The surface that the starting nanobody covered on its target, an AIG2-like family protein from Pseudomonadota, centred on an exposed beta strand, with a neighbouring strand and loop to one side and part of a helix to the other.

Target sequence: MTSETFLYFAYGSNMSAPRLLAADRTPSAQWMGAARVAGYRLVFDKVGRDGSGKADCERTGAPTDVVHGALFRIALGDRPALDRAEGLGNGYDAFEIGVDTDSGVASALTYLATRKDAALRPFTWYMHHVLHGARQCGLPSAYIAAIERVTAVRDLDAVRETHELSIYSKR

Starting nanobody sequence: QVQLQESGGGLVQPGGSLRLSCAASGSISSILSMGWYRQAPGKQRELVAAIMRSGSTNYADSVKGRFTISRDNAKNTVYLQMNSLKPEDTAVYYCTAGTIRGTGFYWGQGTQVTVSS

Predicted starting complex, target first:
């Protein structure tokens, strides 16, 4: 019995394959390549459960605004864990979106922010995940440089920070 | 839809080199990326390296600087040059192709790479 699969467009911390492939997330995820959506910009104003800003693929309608990300194929059986990891209904909702790829347009699942606060800042460990994924995926250097310039704040919960970054020291 | 034919595995001493190749055939126009995953006993499959049609590459941190993926678009073939091999590189290596349509992700039969003294 082969499980049905879906495409997932990640533009935030889930671009990091080590994070996305964790056993309690989507171990079935298979990296497909880079993808992008025009008419959107990347900001970090989605209200996180930990009080920090998370990635927001914000629609602007401007054709020169582009969000880059990673495209993954995932077994349908992993969808509930992905929804939980994304906090579906807690500041993100699930959408199907057309993404541009080097092989044409694909329809992919993504999570778009529904709860936003422009005063929030992302934690430095969160930005580490975003940058790791962006570099691993080979996103444009100017795009990565813009992410590097985002103001981030240190998480005062040192146990959480250590836990989040531990996936990079084990390999 | 897509068939993948791999070759090049084997037994090698630490510090040695191997070159894997994988040719794609069938419905190749929809292929977005090709690459290699590996699986050691008792471990999950992990991405090793992938290359997009455009030539952009993605490498696992554990292989950066040691492995090089390349693509011959005329032959629809990808190559993985594996240098400075270590015992922890021992695994079955699977060629993969990701497509944006249909079943969406295709696997080769796997080839064993063993690095030991």

Numbering runs sequentially along each chain and follows no antibody scheme. The structures and the changes in binding were all computed predictions, not measurements.

At the start, binder Ser33 and Tyr37 hydrogen-bonded to the backbone of that strand, at target Met32 and Trp31 respectively. Binder Ala50, Met52 and Asn58 gathered around target Trp31, and binder Phe105 and Trp107 lay against target Gln30. CDR1 and CDR3 both reached the target loop around Ser103, and the CDR3 backbone hydrogen-bonded to target Arg73.

With aspartate in place of Thr103 in CDR3, the nanobody was predicted to bind the target better than the starting design did. The threonine had only grazed target Thr5 and Arg73, and the aspartate grazed those and Thr2. A negative charge near the arginine may have helped, although no salt bridge appeared. The substitution was carried forward.

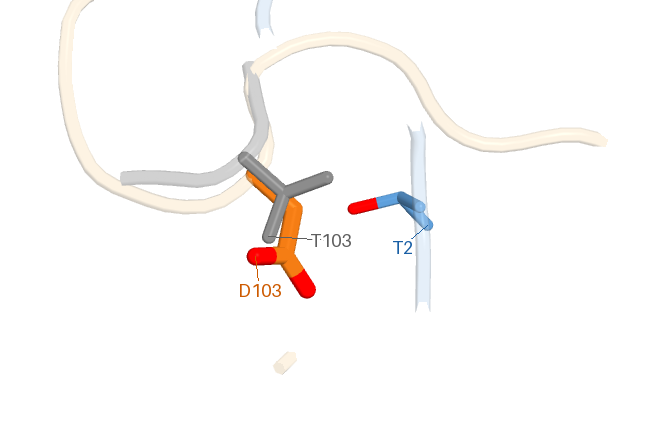
Aspartate (orange) in place of binder Thr103 (gray), with target Thr2 in blue. The close-ups each come from a single predicted structure, whose polar contacts are dashed; the description keeps to bonds found in a majority of the models.

Asparagine in place of Ser54 in CDR2 was a probable impairment to predicted binding, compared with the best design so far. The serine had hydrogen-bonded to target Asp102, and the asparagine kept that bond while also resting against the aspartate. These contacts did not explain the decline. Serine stayed.

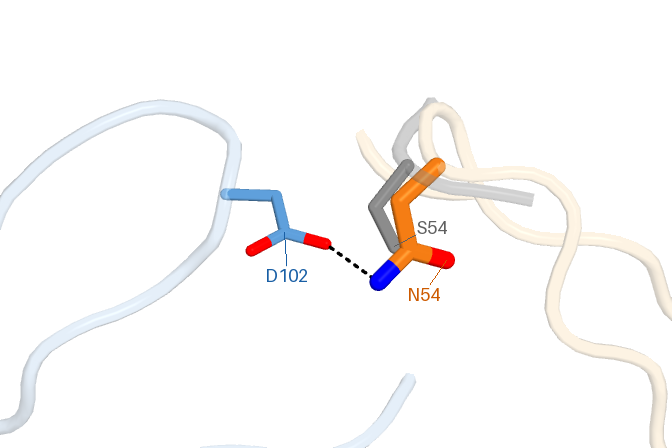
Asparagine in place of binder Ser54, with target Asp102.

Relative to the best design so far, leucine in place of Asn58 in CDR2 greatly weakened the modelled association. The asparagine had sat against target Trp31 and Gln136, whereas the variant could not be placed reliably on the target. Leucine is similar in size but lacks the flat, polar amide, which may have suited this spot between strand and helix. Asparagine was retained.

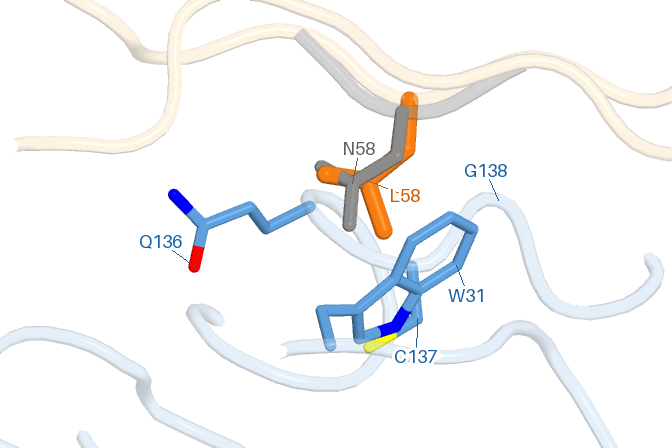
Leucine in place of binder Asn58, laid onto the earlier design's pose, with target Trp31, Gln136 and Cys137.

With phenylalanine in place of Ser33 in CDR1, predicted engagement of the target waned sharply. The serine had hydrogen-bonded to the backbone of target Met32, and the variant had no dependable binding geometry. A phenyl ring cannot make that bond and was probably too large to sit so near the strand. The design was set aside.

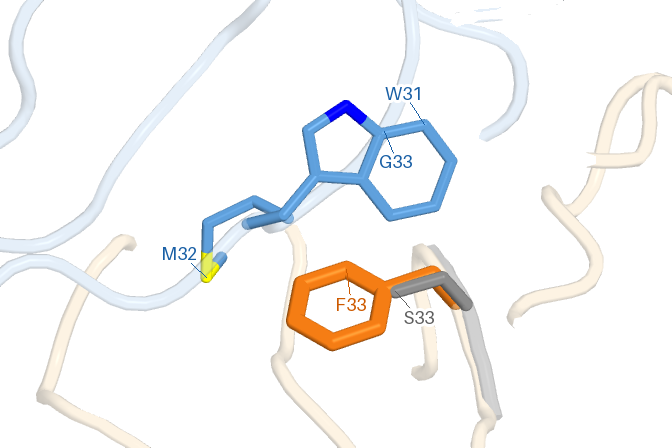
Phenylalanine in place of binder Ser33, laid onto the earlier design's pose, with target Trp31, Met32 and Gly33.

Under a pair of substitutions, leucine in place of Ser33 and asparagine in place of Gly104 in CDR3, expected affinity went down steeply. No trustworthy complex emerged. Leucine removed the hydroxyl that had faced the target strand, while asparagine added a side chain where the glycine backbone had bonded to target Arg73. Either could have been responsible, and neither was kept.

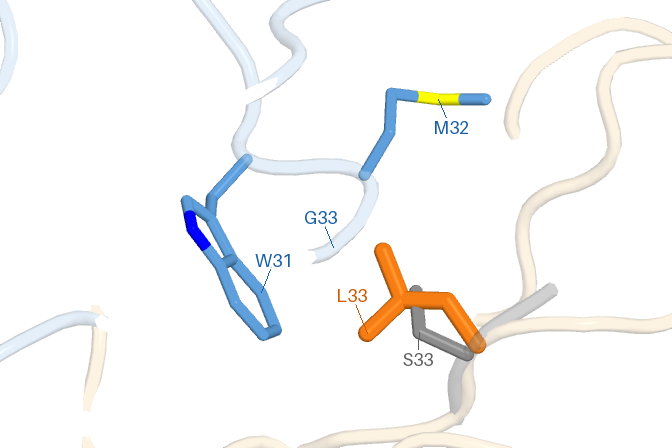
Leucine in place of binder Ser33, laid onto the earlier design's pose, with target Trp31, Met32 and Gly33.

Given glutamine in place of Leu32 in CDR1 and lysine in place of Gly98 in CDR3, the nanobody was predicted to bind far worse. The leucine had nestled against target Met32 and the loop from Thr101 to Ser103, and the glycine had just brushed Met32. The variant's position on the target was uncertain. Long polar side chains may have been ill suited to the methionine's surroundings, but their effects could not be separated. Both were dropped.

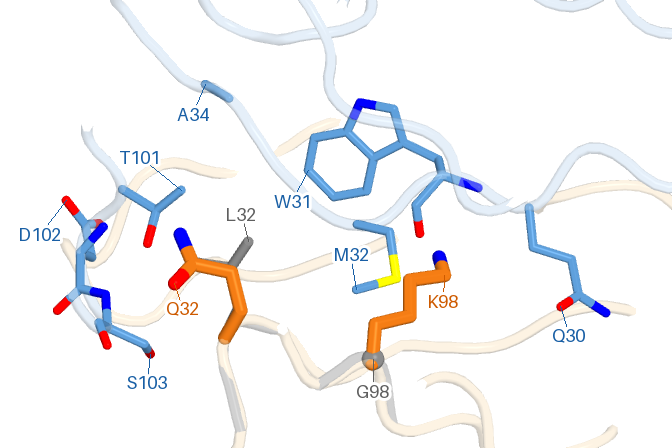
Glutamine and lysine in place of binder Leu32 and Gly98, laid onto the earlier design's pose, with target residues including Met32, Thr101, Asp102 and Ser103.

Tryptophan in place of Ile100 in CDR3 was a probable impairment, and a large one, to computed binding. The isoleucine had lain against target Ser103, Gly104 and Ala106, but the variant found no convincing fit. The rigid indole was plausibly too bulky for the place where that loop joined a strand, and it was not adopted.

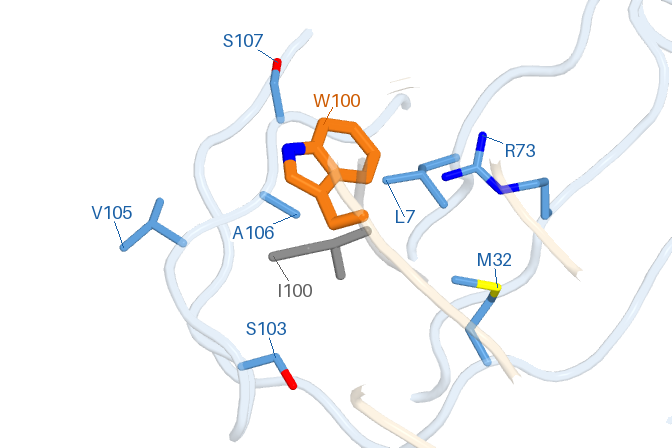
Tryptophan in place of binder Ile100, laid onto the earlier design's pose, with target residues including Met32, Arg73, Ser103 and Ala106.

Compared with the best design so far, lysine in place of Tyr59 in CDR2 greatly strengthened the predicted association. Both side chains only skimmed target Gln136, so local contacts did not account for the gain. The nanobody as a whole shifted, however. Binder Ser33 now bonded to the backbone of target Trp31 and leaned on Met32, and binder Tyr37 reached target Leu21. In exchange, binder Ile31 lost its backbone bond to target Ser103, and binder Leu32 left target Met32 and Thr101. The benefit may have come from this new seating. Lys59 was carried forward with Asp103.

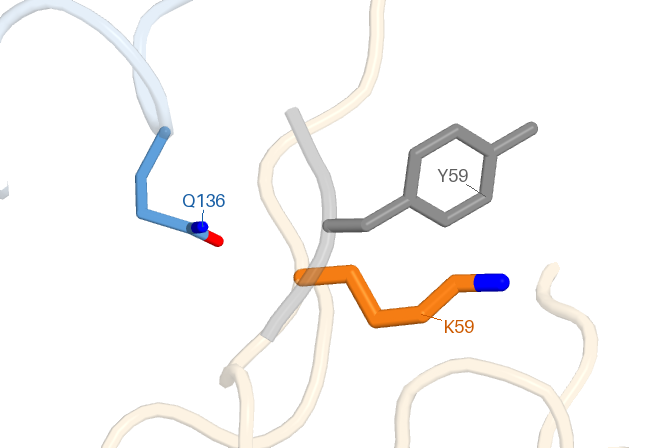
Lysine in place of binder Tyr59, with target Gln136.

With tyrosine in place of Phe105 in CDR3, modelled engagement fell away markedly. In the shifted arrangement, the phenylalanine had been surrounded by target Thr5, Ser28, Gln30, Arg73, Ile74 and Ala75. The variant sat differently altogether, its tyrosine lying against target Thr64 and bonding to that residue's backbone. The original niche seemingly could not accommodate an added hydroxyl, and phenylalanine remained.

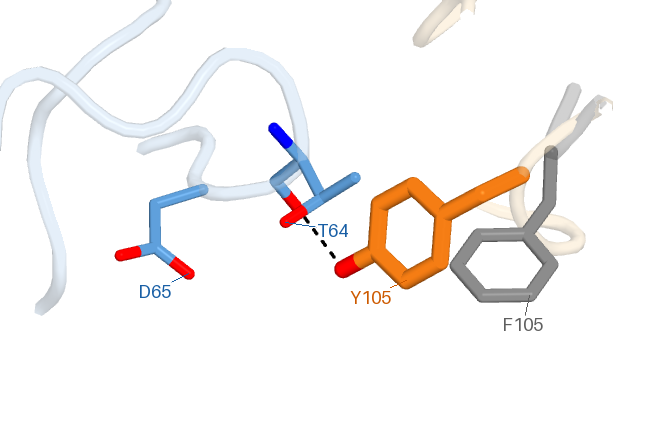
Tyrosine in place of binder Phe105, with the old binder laid onto the new pose beside target Thr64 and Asp65.

Under histidine in place of Ser54, predicted affinity dropped a long way. The serine was by now only in slight contact with target Asp102, whereas the histidine bonded to it and pressed against it. Binder Leu32 gained contact with target Met32, Thr101 and Asp102, but framework Gln44 and Leu47 lost their holds on target Pro18 and Ala17, and binder Met52 left target Met32. Closer contact with the loop may have come at the expense of that helix. Serine again stayed.

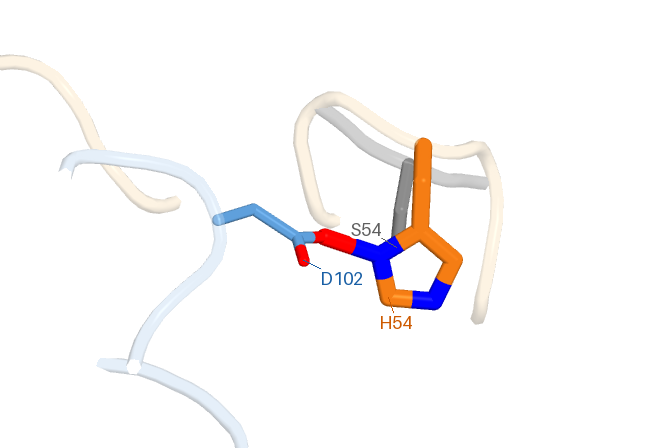
Histidine in place of binder Ser54, with the old binder laid onto the new pose beside target Asp102.

With methionine in place of Ile100, the nanobody was expected to bind about equally well. The isoleucine had been touching target Met32 and Leu71, with its backbone bonded to Arg73. Methionine preserved all of this and also reached target Leu7 and Ala106. A flexible hydrophobic chain appeared to be tolerated, but the wider contact brought no advantage, and the best design so far was unchanged.

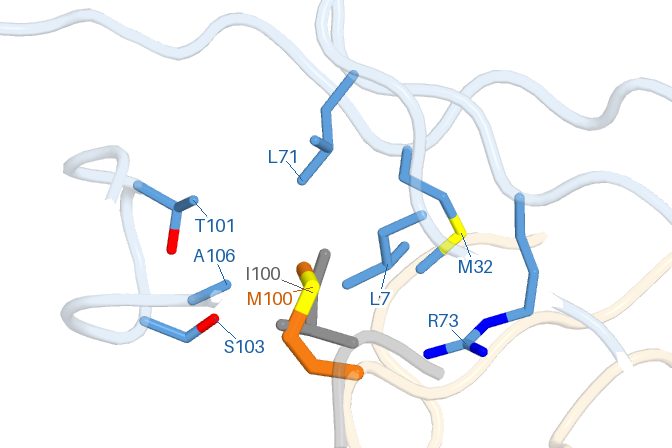
Methionine in place of binder Ile100, with target residues including Leu7, Met32, Leu71, Arg73 and Ala106.

Asparagine in place of Ser33 was, by prediction, a severe impairment. Like the serine, it bonded to the backbone of target Trp31 and rested on Met32, and it added a bond to the Met32 backbone. Elsewhere, binder Gln44 lost contact with target Ala22, as did binder Ile100 with target Leu71. Even a modestly larger polar residue may have disturbed the fit along the strand, and it was not kept.

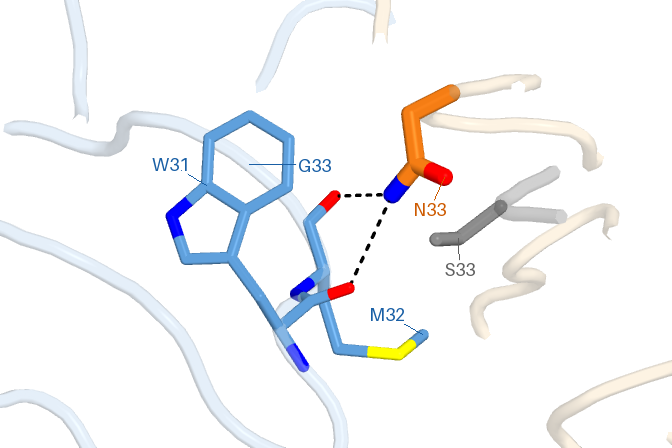
Asparagine in place of binder Ser33, with target Trp31, Met32 and Gly33.

Relative to the best design so far, asparagine in place of Gly102 in CDR3 weakened the computed association. The glycine's backbone bond to target Arg73 gave way to backbone bonding with target Thr5, while binder Arg101 took up a bond to Arg73. Binder Arg45 lost its bond to target Pro27, and binder Thr96 and Ile100 came off target Gln30 and Met32 respectively. Glycine probably allowed a loop shape that served the wider interface, and it was retained.

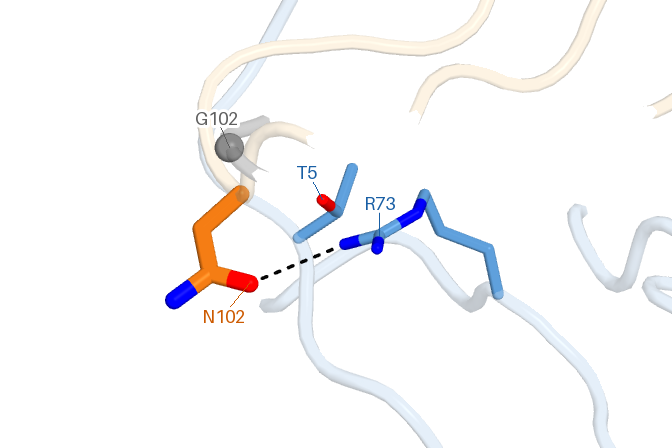
Asparagine in place of binder Gly102, with target Thr5 and Arg73.

For the design with glutamine in place of Met52 in CDR2, predicted engagement waned greatly. The methionine had covered target Trp31, Met32 and Gly33. Glutamine traded Met32 for Ala34, bonding to its backbone, and the nanobody shifted. CDR1 recovered earlier contacts with the target loop, but binder Ser33 and Gln44 lost their bonds to target Trp31 and Pro18, and binder Tyr37 left target Leu21. A nonpolar side chain seemed better matched to this stretch of strand, and methionine stayed.

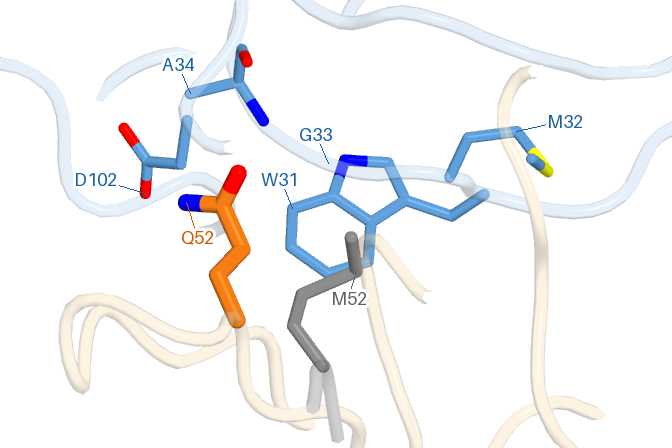
Glutamine in place of binder Met52, with target Trp31 through Ala34 and Asp102.

Under tryptophan in place of Phe105, expected affinity went down sharply. The phenyl ring had occupied the niche lined by target residues including Gln30 and Arg73, and the variant could not be positioned with any certainty. Together with the tyrosine result, this suggested a space with little room beyond phenylalanine. The substitution was discarded.

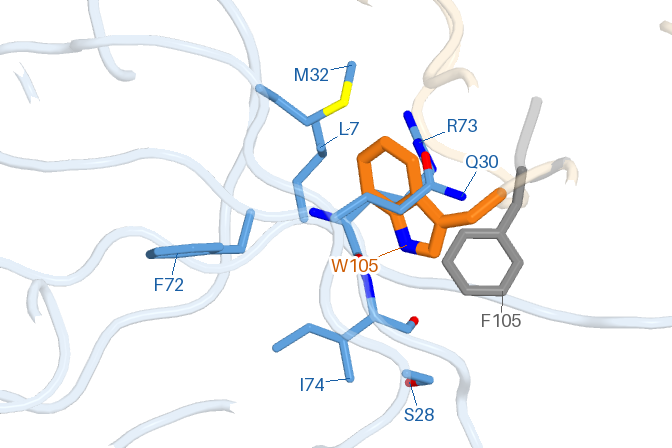
Tryptophan in place of binder Phe105, laid onto the earlier design's pose, with target residues including Ser28, Gln30, Arg73 and Ile74.

Given glycine in place of Ala97 and leucine in place of Ile100, both in CDR3, the nanobody was predicted to bind better. Binder position 97 only brushed target Gln30 before and after. The leucine kept the backbone bond to target Arg73 but lay against Ser103 and Ala106 instead of Met32 and Leu71, and binder Leu32 regained target Met32. Added flexibility, different side-chain branching or both may have let the loop settle, and neither substitution was tested alone. Both were carried forward.

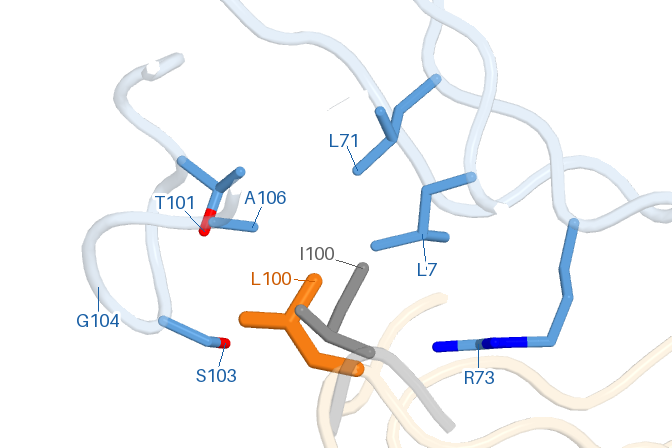
Leucine in place of binder Ile100, with target residues including Leu71, Arg73, Ser103 and Ala106.

Isoleucine in place of Ser33 was a probable heavy impairment to modelled binding. It lay against target Trp31 and Met32 but could not replace the serine's bond to the strand backbone. The nanobody shifted, with binder Leu32 leaving target Met32 and binder Gln44 losing target Pro18 and Ala22. Extra bulk and the missing hydroxyl both plausibly contributed, and serine was kept.

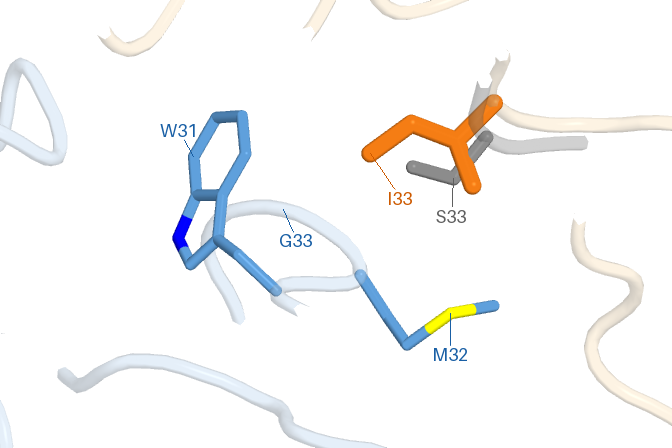
Isoleucine in place of binder Ser33, with target Trp31, Met32 and Gly33.

The best design overall carried Lys59, Gly97, Leu100 and Asp103. It was predicted to bind far better than the starting nanobody, and its interface was modelled with confidence.

Final nanobody sequence: QVQLQESGGGLVQPGGSLRLSCAASGSISSILSMGWYRQAPGKQRELVAAIMRSGSTNKADSVKGRFTISRDNAKNTVYLQMNSLKPEDTAVYYCTGGTLRGDGFYWGQGTQVTVSS

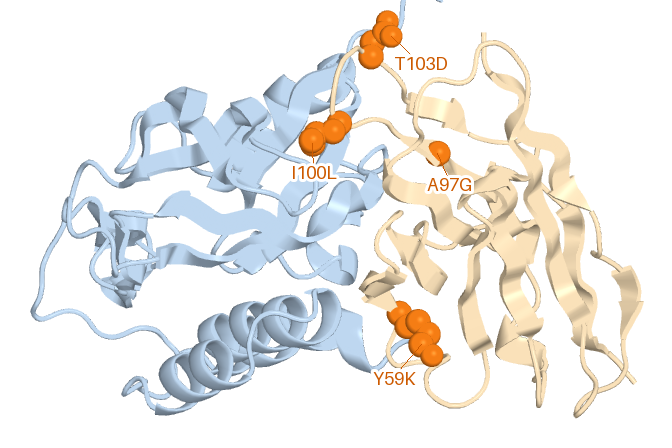
The whole final complex, with the target in pale blue, the binder in pale orange and the side chains that differ from the start as orange spheres.

The predictions favored a binder seated closely on the target strand from Gln30 to Gly33. That meant a small hydrogen-bonding serine at binder position 33, Tyr37 bonded to the same backbone, and a nonpolar methionine at 52 and an asparagine at 58 against target Trp31. In CDR3 they favored phenylalanine at 105, a medium-sized aliphatic side chain at 100, and glycine at 102, with the loop backbone bonded to target Arg73. Lysine at 59 and aspartate at 103 helped from the margins, for reasons the direct contacts left unclear. The final interface also drew on the framework, with binder Gln44, Arg45 and Leu47 contacting the target between Ala17 and Pro27. Binder Glu46 formed a salt bridge with target Arg171, although binder Arg38 put a like charge nearby.

The predictions disfavored larger side chains at binder positions 33, 54 and 105, tryptophan at 100, glutamine at 52 and leucine at 58. They also disfavored local gains that cost the framework its contacts, since a new hydrogen bond at position 33, 52 or 54 accompanied much weaker predicted binding each time.